Target: 2'-deoxynucleoside 5'-phosphate N-hydrolase 1, from Bradyrhizobium sp. SZCCHNRI2049: MKKVYLIGSLRNPQLPVIGNHIRDLGFDVFDDWWAGGYEADDWWQKYEQTKGRSYAEALGDRYAKHIFEFDLHHLNTSDLGVLVLPAGKSGHIEMGYLIGRGIPCYVLFEGEPERFDVMYRFASKVFLHLDDLLTELKGVFHAE

Starting design, a 63-residue minibinder: MMSRREELKKDLKDAHEKFRKELREAKKSGGPISDEEFDRLEKLFDKYIDALEALLKEEKKEQ

The two are predicted to dock like this:
């Protein structure tokens, strides 16, 4: 077991730090690619609108195609996922994709969440504190 | 000597950073992005997308 797909909001300044902690355990981590860049998503939308494209048209265009295929390749080749919350629609779609493929996905909340949602039962395990997640991942790495 | 995969990863990181730096500079003025800035951003973004495609092709060969 060697590769983690790290999922989270690019507006979260802790995501790179968490990624580095997971790398320090010995994993390869996919965490800082285009699919997560909010500045680039905002520019992509502006660019496509300037070209006169609707959302449906833009999703069929070159930029969306290549960015999606790159992320999909990494989704398909990862051994486990980690979703760091809060996160948006894209992150939950990615977690759902991984779980649907039979790839385990762990979820890290930022402490006790204010609102519960039973659908997080899809996760292999849910954590409220980073140290507990890292302890679990350390055990997972050494089981290989 | 870097492997082909390592070269492509470096190219991707460099292209991505050039685009992000230019975008942040264009946004610092607080005004709309000029036509000239837009054209430069488009070219930098194209290079980033080309680098993505090149790296993906190489990674699929090694898998």
């Amino acid at each position: 077991m060697k590769k983690v797909y790290l999922i989270g909001s690019l507006r979260n300044p802790q995501l790179p730090v968490i990624g580095n902690h997971i790398r320090d355990l010995g994993f390869d981590v996919f965490d800082d690619w285009w699919a997560g860049g909010y500045e680039a998503d905002d520019w992509w939308q502006k660019y496509e609108q300037t070209k006169g494209r609707s959302y449906a048209e833009a999703l069929g265009d070159r930029y969306a195609k290549h960015i999606f295929e790159f992320d999909l390749h990494h989704l398909n080749t990862s051994d486990l996922g980690v979703l760091v919350l809060p996160a948006g629609k894209s992150g939950h779609i990615e977690m759902g994709y991984l779980i649907g493929r039979g790839i385990p996905c762990y979820v890290l909340f930022e402490g006790e969440p204010e609102r519960f949602d039973v659908m997080y039962r899809f996760a292999s395990k849910v954590f409220l504190h980073l140290d507990d997640l890292l302890t679990e991942l350390k055990g997972v790495f050494h089981a290989e | 000597m870097m492997s082909r995969r390592e070269e492509l990863k470096k190219d991707l990181k460099d292209a991505h950073e050039k685009f992000r730096k230019e975008l942040r500079e264009a946004k610092k003025s607080g005004g709309p992005i000029s036509d000239e800035e837009f054209d430069r951003l488009e070219k930098l973004f194209d290079k980033y997308i080309d680098a993505l495609e090149a790296l993906l092709k190489e990674e699929k060969k090694e898998q």

Every structure and every effect on binding described here is computed, judged from how a structure prediction model rates the interface, and none of it is measured.

## Round 1: positions 28, 31 and 41

The p.Lys28Ala, p.Gly31Lys, p.Leu41Gly variant is predicted to show reduced binding to the target, so the starting design remains the best design so far. Binder Leu41, on the second helix, packs against target Trp43 before the change. Lys28, on the first helix, and Gly31, in the loop between the helices, have no steady contact with the target. The model finds no reliable pose for the variant, so its new contacts can't be read. Glycine has no side chain to offer Trp43, which probably hurts, but the three changes are not tested apart.

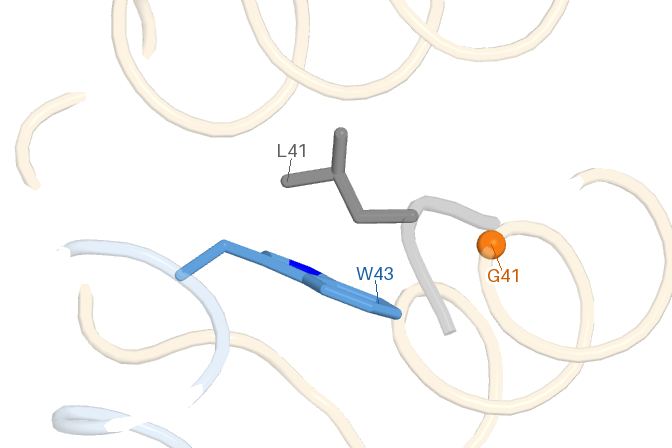
Close-up of p.Leu41Gly beside target Trp43, with the old side chain in gray, the new one in orange and the target in blue. Each close-up shows one of several predicted models, with close polar atoms joined by dashes; the text follows the consensus of the predictions, so the two can differ.

## Round 2: position 45

Binding by the p.Phe45Ile variant is predicted to trail far behind that of the best design so far, which stays as it was. Binder Phe45 sits on the second helix and packs against target Trp43, Tyr63 and Ile67. With isoleucine there, the model no longer settles on a trustworthy pose. This is a single change, so the predicted loss belongs to it. Isoleucine is still greasy, but it is smaller and has no aromatic ring, which likely leaves this aromatic-rich patch poorly filled.

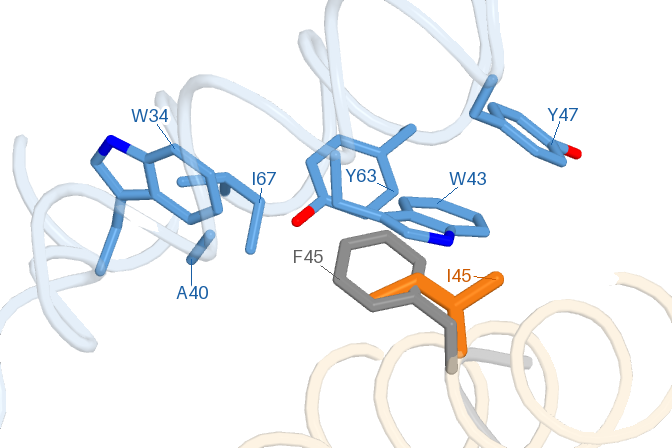
Close-up of p.Phe45Ile, with target Trp43, Tyr63 and Ile67 among the residues drawn.

## Round 3: positions 45 and 48

Owing to p.Phe45Ile and p.Tyr48Leu together, the complex is predicted to weaken greatly, and the pair is not carried forward. Binder Tyr48, also on the second helix, packs on target Trp34, and its side chain hydrogen-bonds to that residue's backbone. Leucine cannot make such a bond. Still, p.Phe45Ile alone is already very costly in this same design, so what p.Tyr48Leu adds remains unknown. The variant's pose is too uncertain to help.

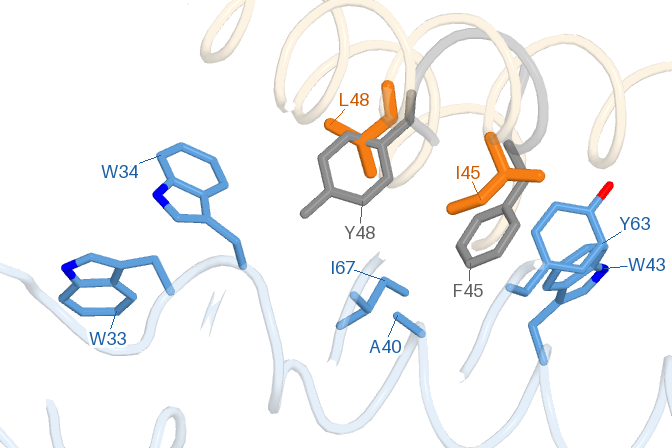
Close-up of p.Phe45Ile and p.Tyr48Leu, with target Trp34, Trp43 and Tyr63 among the residues drawn.

## Round 4: positions 23 and 41

The p.Leu23Thr, p.Leu41Arg variant is predicted to show essentially unchanged binding to the target, and the best design so far is kept. Binder Leu23, on the first helix, packs on target Glu39 and Trp43; Thr23 keeps only Glu39. Arg41 still packs on Trp43, as Leu41 does. Elsewhere, binder His16 gains a hydrogen bond to the backbone of Gly36, and Phe19 and Arg20 now pack on Glu39, while Glu42 loses its salt bridge with Lys51. These gains and losses may simply offset one another.

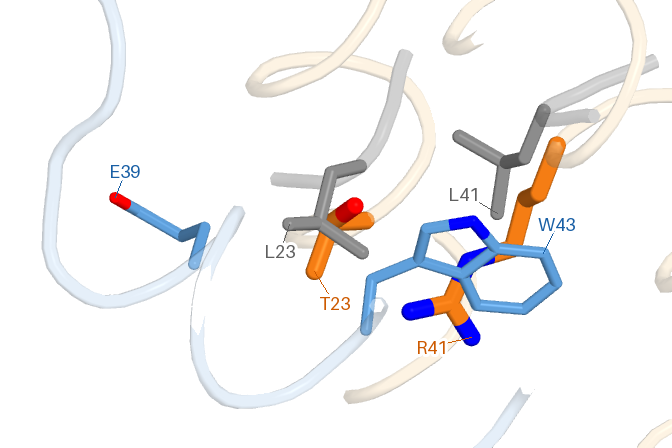
Close-up of p.Leu23Thr and p.Leu41Arg beside target Glu39 and Trp43.

## Round 5: position 16

Binding by the p.His16Phe variant is predicted to surpass that of the best design so far, and the change is carried forward. Binder His16, on the first helix, packs on target Trp34. Phe16 instead packs on Gly36 and Ala40. Nearby, Arg20 gains packing on Glu39, while Phe19 gives up Ala40. Phenylalanine's larger, nonpolar ring plausibly suits the small, nonpolar surface of Gly36 and Ala40 better than histidine's polar one.

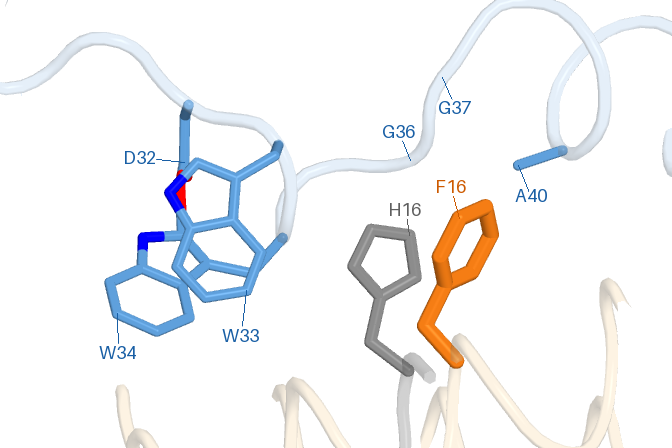
Close-up of p.His16Phe, with target Trp34, Gly36 and Ala40 among the residues drawn.

## Round 6: positions 19, 33 and 46

Owing to p.Phe19Tyr, p.Ile33Thr and p.Asp46Ala, the complex is predicted to weaken greatly, and none of the three is kept. Before the round, binder Phe19 packs on target Trp43, and the loop residue Ile33 packs on target Lys46. Binder Asp46, on the second helix, forms a salt bridge with Arg62 and also packs on and hydrogen-bonds to Tyr63. Alanine has no charge to pair with Arg62, a likely part of the loss. The changes come together, though, and the model offers no dependable pose.

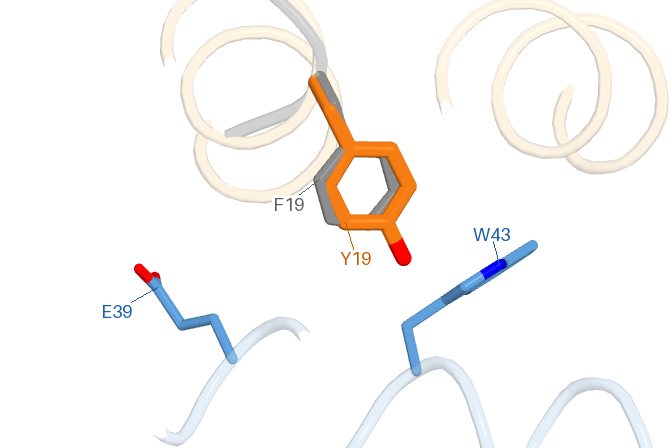
Close-up of p.Phe19Tyr beside target Glu39 and Trp43, with the variant laid onto the earlier design's pose.

## Round 7: positions 12, 48 and 52

The p.Leu12Ala, p.Tyr48Phe, p.Leu52His variant is predicted to show improved binding to the target and becomes the best design so far. On the first helix, Leu12 packs on target Trp34, and Ala12 loses that contact. On the second, Tyr48 trades side-chain hydrogen bonds to the backbones of Trp34, Ala35 and Gly36 for Phe48's packing on Trp34 and Ala35. Leu52 packs on Ile67 and Phe70; His52 packs on His66 and Phe70 and hydrogen-bonds to His66. Binder Glu53 also gains a salt bridge with Arg62. The polar fit of His52 with His66 may help, but the three changes share the credit.

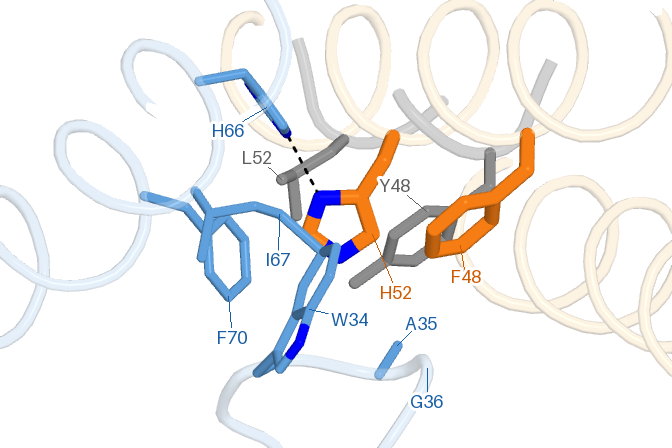
Close-up of p.Leu52His and p.Tyr48Phe, with target Trp34, Ala35, His66 and Phe70 among the residues drawn.

## Round 8: positions 42, 49 and 52

Binding by the p.Glu42Trp, p.Ile49Phe, p.His52Pro variant is predicted to trail far behind that of the best design so far, which is retained. All three positions lie on the second helix. Glu42 packs on and hydrogen-bonds to target Tyr47 and pairs with Lys51; Ile49 packs on Arg62 and Tyr63; His52 holds His66 and Phe70. No clear pose emerges for the variant. Proline tends to disrupt helices and cannot replace histidine's hydrogen bond, so it is a reasonable suspect, though not an isolated one.

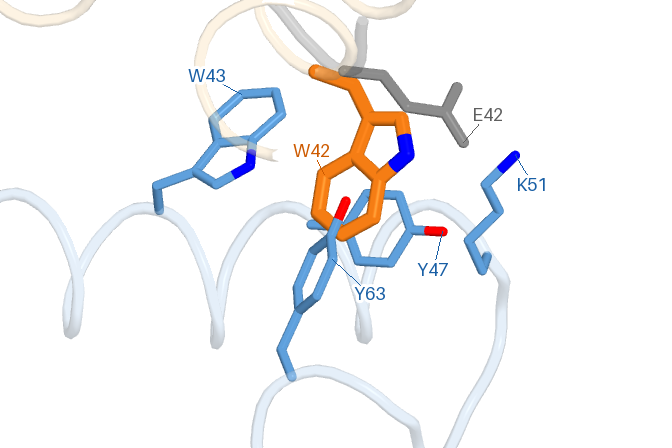
Close-up of p.Glu42Trp, with target Trp43, Tyr47, Lys51 and Tyr63 drawn and the variant laid onto the earlier design's pose.

## Round 9: positions 41 and 59

Owing to p.Leu41Ile and p.Glu59Asn, the complex is predicted to weaken greatly, and both changes are dropped. Binder Ile41 packs on target Trp43 just as Leu41 does. Near the end of the second helix, Glu59 only grazes Phe70, His73 and His74, and Asn59 has no steady contact. The whole pose shifts as well: Phe16 leaves Gly36 and Ala40 for Trp34, and Arg20 no longer packs on Glu39. Losing the negative charge at position 59 may matter, but these contacts do not fully account for so large a drop.

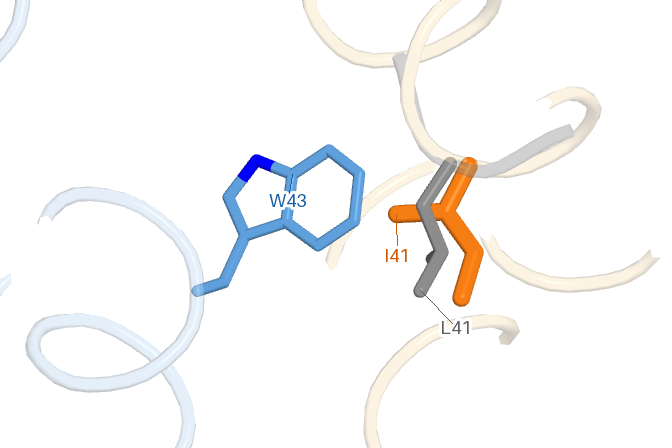
Close-up of p.Leu41Ile beside target Trp43, with the old binder laid onto the new pose.

## Round 10: positions 45, 52 and 56

The p.Phe45Lys, p.His52Phe, p.Leu56Ala variant is predicted to show greatly reduced binding to the target, so the best design so far is unchanged. Binder Phe45 now packs on target Trp34, Ala40, Trp43 and Tyr63. His52 packs on His66 and Phe70 and hydrogen-bonds to His66, while Leu56, further along the same helix, packs on His66, Glu69, Phe70 and His73. A charged lysine is probably a poor substitute among those aromatic rings. The variant's placement is unclear, and the three effects cannot be separated.

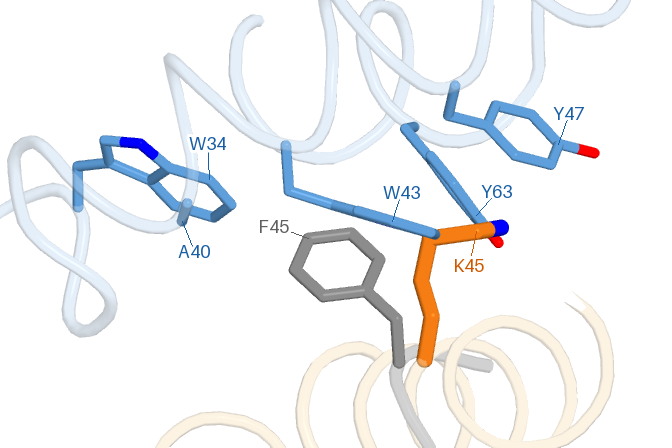
Close-up of p.Phe45Lys, with target Trp34, Ala40, Trp43 and Tyr63 among the residues drawn and the variant laid onto the earlier design's pose.

## Round 11: position 33

Binding by the p.Ile33Leu variant is predicted to resemble that of the best design so far, and the change is not adopted. Ile33, in the binder's loop, has no steady contact with the target in this design, and Leu33 just brushes target Trp43. The two side chains are alike in size and greasiness, so a similar result is unsurprising.

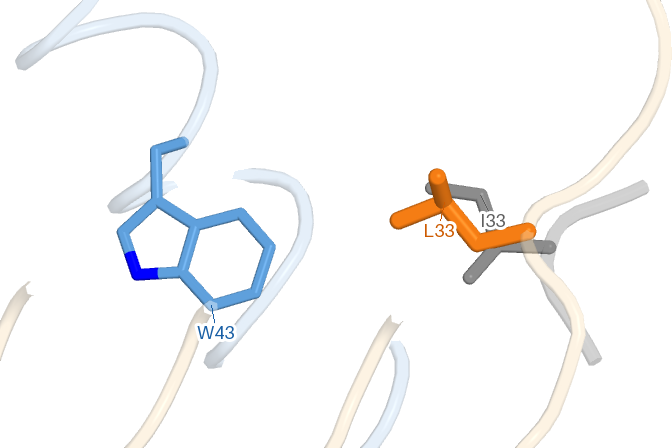
Close-up of p.Ile33Leu beside target Trp43.

## Round 12: positions 48 and 55

Owing to p.Phe48Ile and p.Leu55Tyr, the complex is predicted to weaken greatly, and neither change is kept. Binder Phe48 packs on target Trp34 and Ala35; Ile48 keeps only Trp34. Leu55, on the outer half of the second helix, packs on Phe70, whereas Tyr55 ends up against Trp33. The pose moves, costing Arg20's packing on Glu39, Phe38's on Trp43 and Glu42's salt bridge with Lys51. Tyrosine's extra bulk may not fit beside Phe70, but the pair is never split.

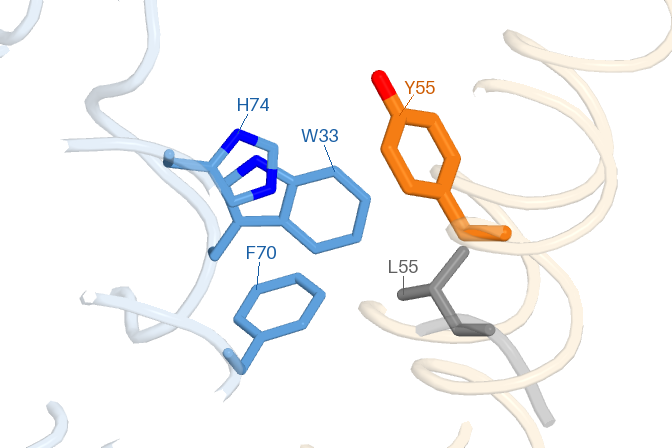
Close-up of p.Leu55Tyr beside target Trp33, Phe70 and His74.

## Round 13: position 19

The p.Phe19Leu variant is predicted to show reduced binding to the target, and Phe19 stays. On the binder's first helix, Phe19 packs on target Trp43; Leu19 has no steady contact. Binder Leu23 picks up packing on Trp43, but Asp46 loses its hydrogen bond to Tyr63. Here the change stands alone, so the loss is its own. Leucine is smaller and lacks the ring that can lie against tryptophan, a likely reason.

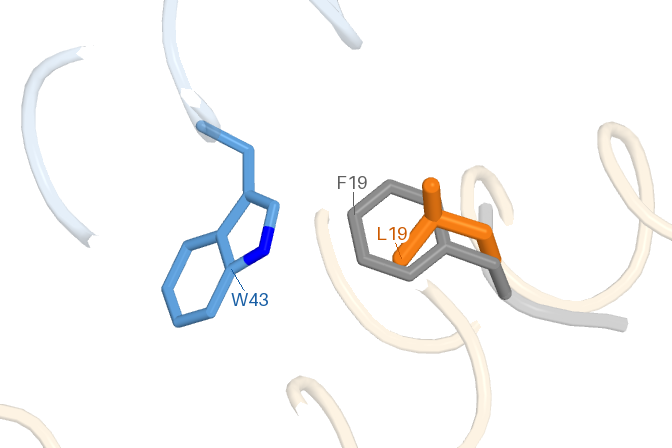
Close-up of p.Phe19Leu beside target Trp43.

## Round 14: positions 23 and 59

Binding by the p.Leu23Phe, p.Glu59Asp variant is predicted to surpass that of the best design so far, and both changes are carried forward. Binder Leu23 merely grazes target Glu39 and Trp43, while Phe23 packs on both and on Asp42. Asp59 replaces Glu59's faint contacts with packing on His74, a hydrogen bond to it, and a backbone hydrogen bond to His73. Binder Arg5 also gains a salt bridge with Asp32. The larger aromatic ring at position 23 probably covers Trp43 better, though the two changes are not tested apart.

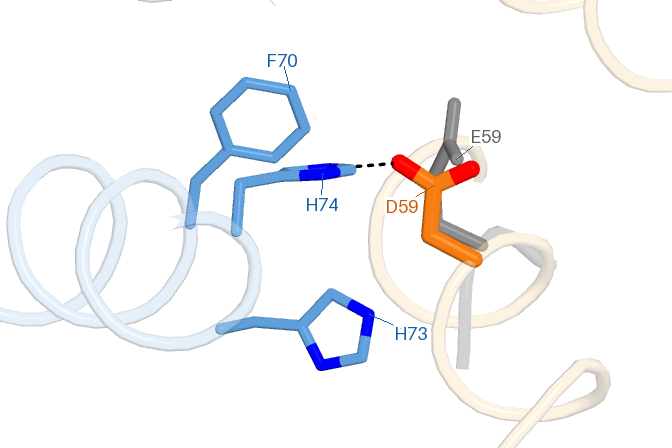
Close-up of p.Glu59Asp beside target Phe70, His73 and His74.

## Round 15: positions 19, 20 and 45

Owing to p.Phe19Asp, p.Arg20Asp and p.Phe45Trp, the complex is predicted to weaken greatly, and the best design so far stands. Binder Phe19 packs on target Trp43, Arg20 packs on and pairs with Glu39, and Phe45 packs on Ala40, Trp43 and Tyr63. Asp20 would set a negative charge against negative Glu39, a likely source of repulsion. The shares of the three changes are unknown, and the model gives no firm pose.

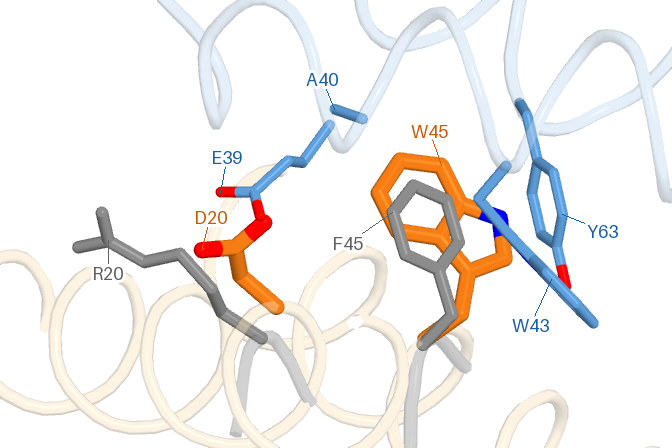
Close-up of p.Phe45Trp and p.Arg20Asp, with target Glu39, Ala40, Trp43 and Tyr63 drawn and the variant laid onto the earlier design's pose.

## Round 16: position 42

The p.Glu42Lys variant is predicted to show essentially unchanged binding to the target, and it is set aside. Binder Glu42 packs on and hydrogen-bonds to target Tyr47; Lys42 keeps the packing alone. At the binder's far end, Gln63 loses its contact with His73. The hydrogen bond at position 42 therefore seems to contribute little.

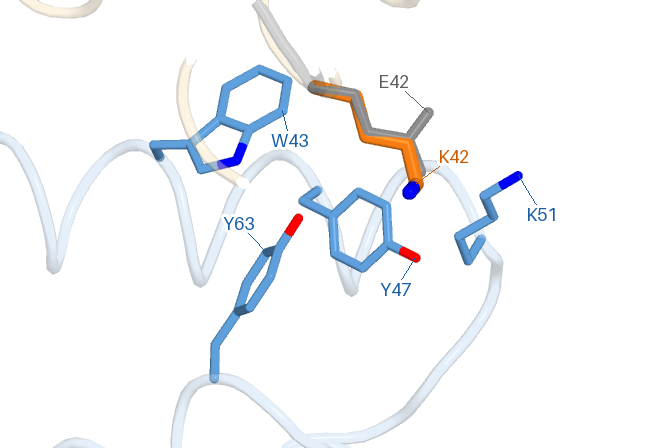
Close-up of p.Glu42Lys beside target Trp43, Tyr47, Lys51 and Tyr63.

## Round 17: positions 48 and 56

Binding by the p.Phe48Leu, p.Leu56Glu variant is predicted to trail far behind that of the best design so far, which is kept. Binder Phe48 packs on target Ala35, and Leu56 packs on His66, Glu69, Phe70 and His73. Glu56 would bring a negative charge to a greasy contact close to negative Glu69, which probably hurts. The pose is unresolved, and p.Phe48Leu may contribute too.

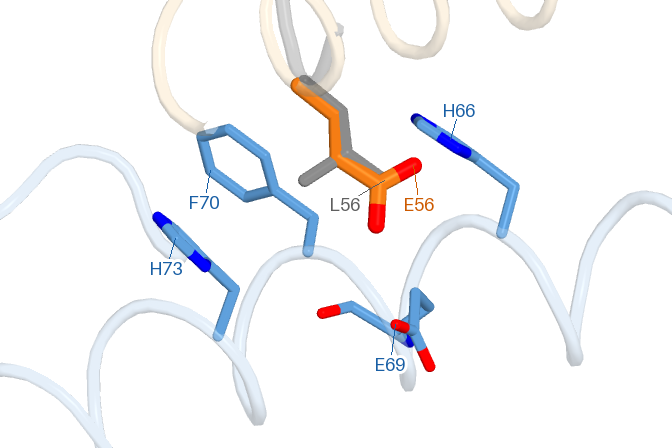
Close-up of p.Leu56Glu beside target His66, Glu69, Phe70 and His73, with the variant laid onto the earlier design's pose.

## Round 18: positions 41 and 42

Owing to p.Leu41Ile and p.Glu42Ala, the complex is predicted to strengthen, and both changes are carried forward. Binder Ile41 packs on target Trp43, as Leu41 does. Ala42 still packs on Tyr47 but gives up the hydrogen bond, and Asp46 loses its own to Tyr63. The listed contacts show only losses, so they do not explain the gain.

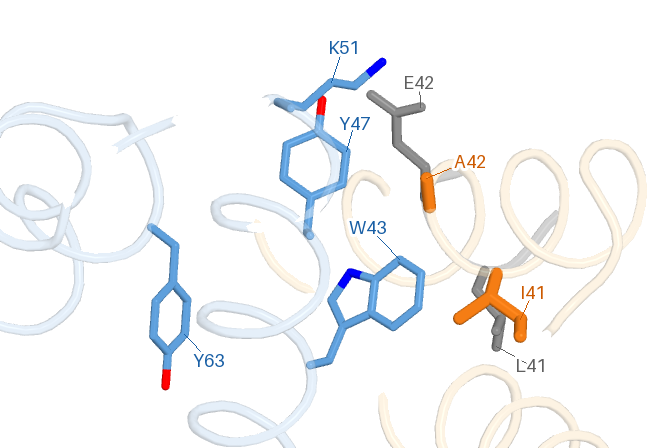
Close-up of p.Glu42Ala and p.Leu41Ile beside target Trp43, Tyr47, Lys51 and Tyr63.

## The final design

The last variant is the overall best, and its predicted binding is far better than that of the starting design: MMSRREELKKDAKDAFEKFRKEFREAKKSGGPISDEEFDRIAKLFDKFIDAHEALLKEDKKEQ

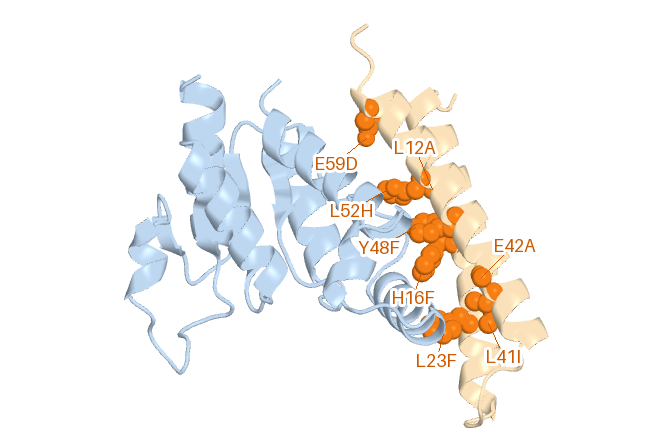
The whole final complex, with the target in pale blue, the binder in pale orange and the side chains that differ from the start as orange spheres.

## What this target wants from a binder

The predictions favor a greasy, largely aromatic center around target Trp43. Phe45 is the clearest anchor: isoleucine alone is very costly there, and lysine and tryptophan appear only in failing combinations. Phe19 also matters, since leucine alone weakens the complex. Phe16 is favored against Gly36 and Ala40, and Phe23 comes with a gain, though alongside Asp59.

Position 41 is harder to read. Leucine and isoleucine both pack on Trp43, yet isoleucine appears in one much weaker pair and one stronger one, so its partners or the surrounding design must matter. Position 42 tolerates lysine, and alanine is part of a gain, so a charge there looks dispensable.

Toward the end of the second helix, the predictions favor His52 by His66, Leu55 by Phe70, Leu56 among His66, Glu69, Phe70 and His73, and Asp59 by His74. The support is shared, because these positions are only ever changed in combinations. The same holds for Phe48 near Trp34 and Ala35.

Charges work best when they oppose the target's. Arg5 and Lys9 pair with Asp32, Arg24 pairs with Glu39, and Asp46, Asp50 and Glu53 surround Arg62. What the predictions advise against is shrinking the central aromatics, and, more tentatively, placing charge in greasy contacts, proline within the second helix, or negative side chains facing Glu39 or Glu69.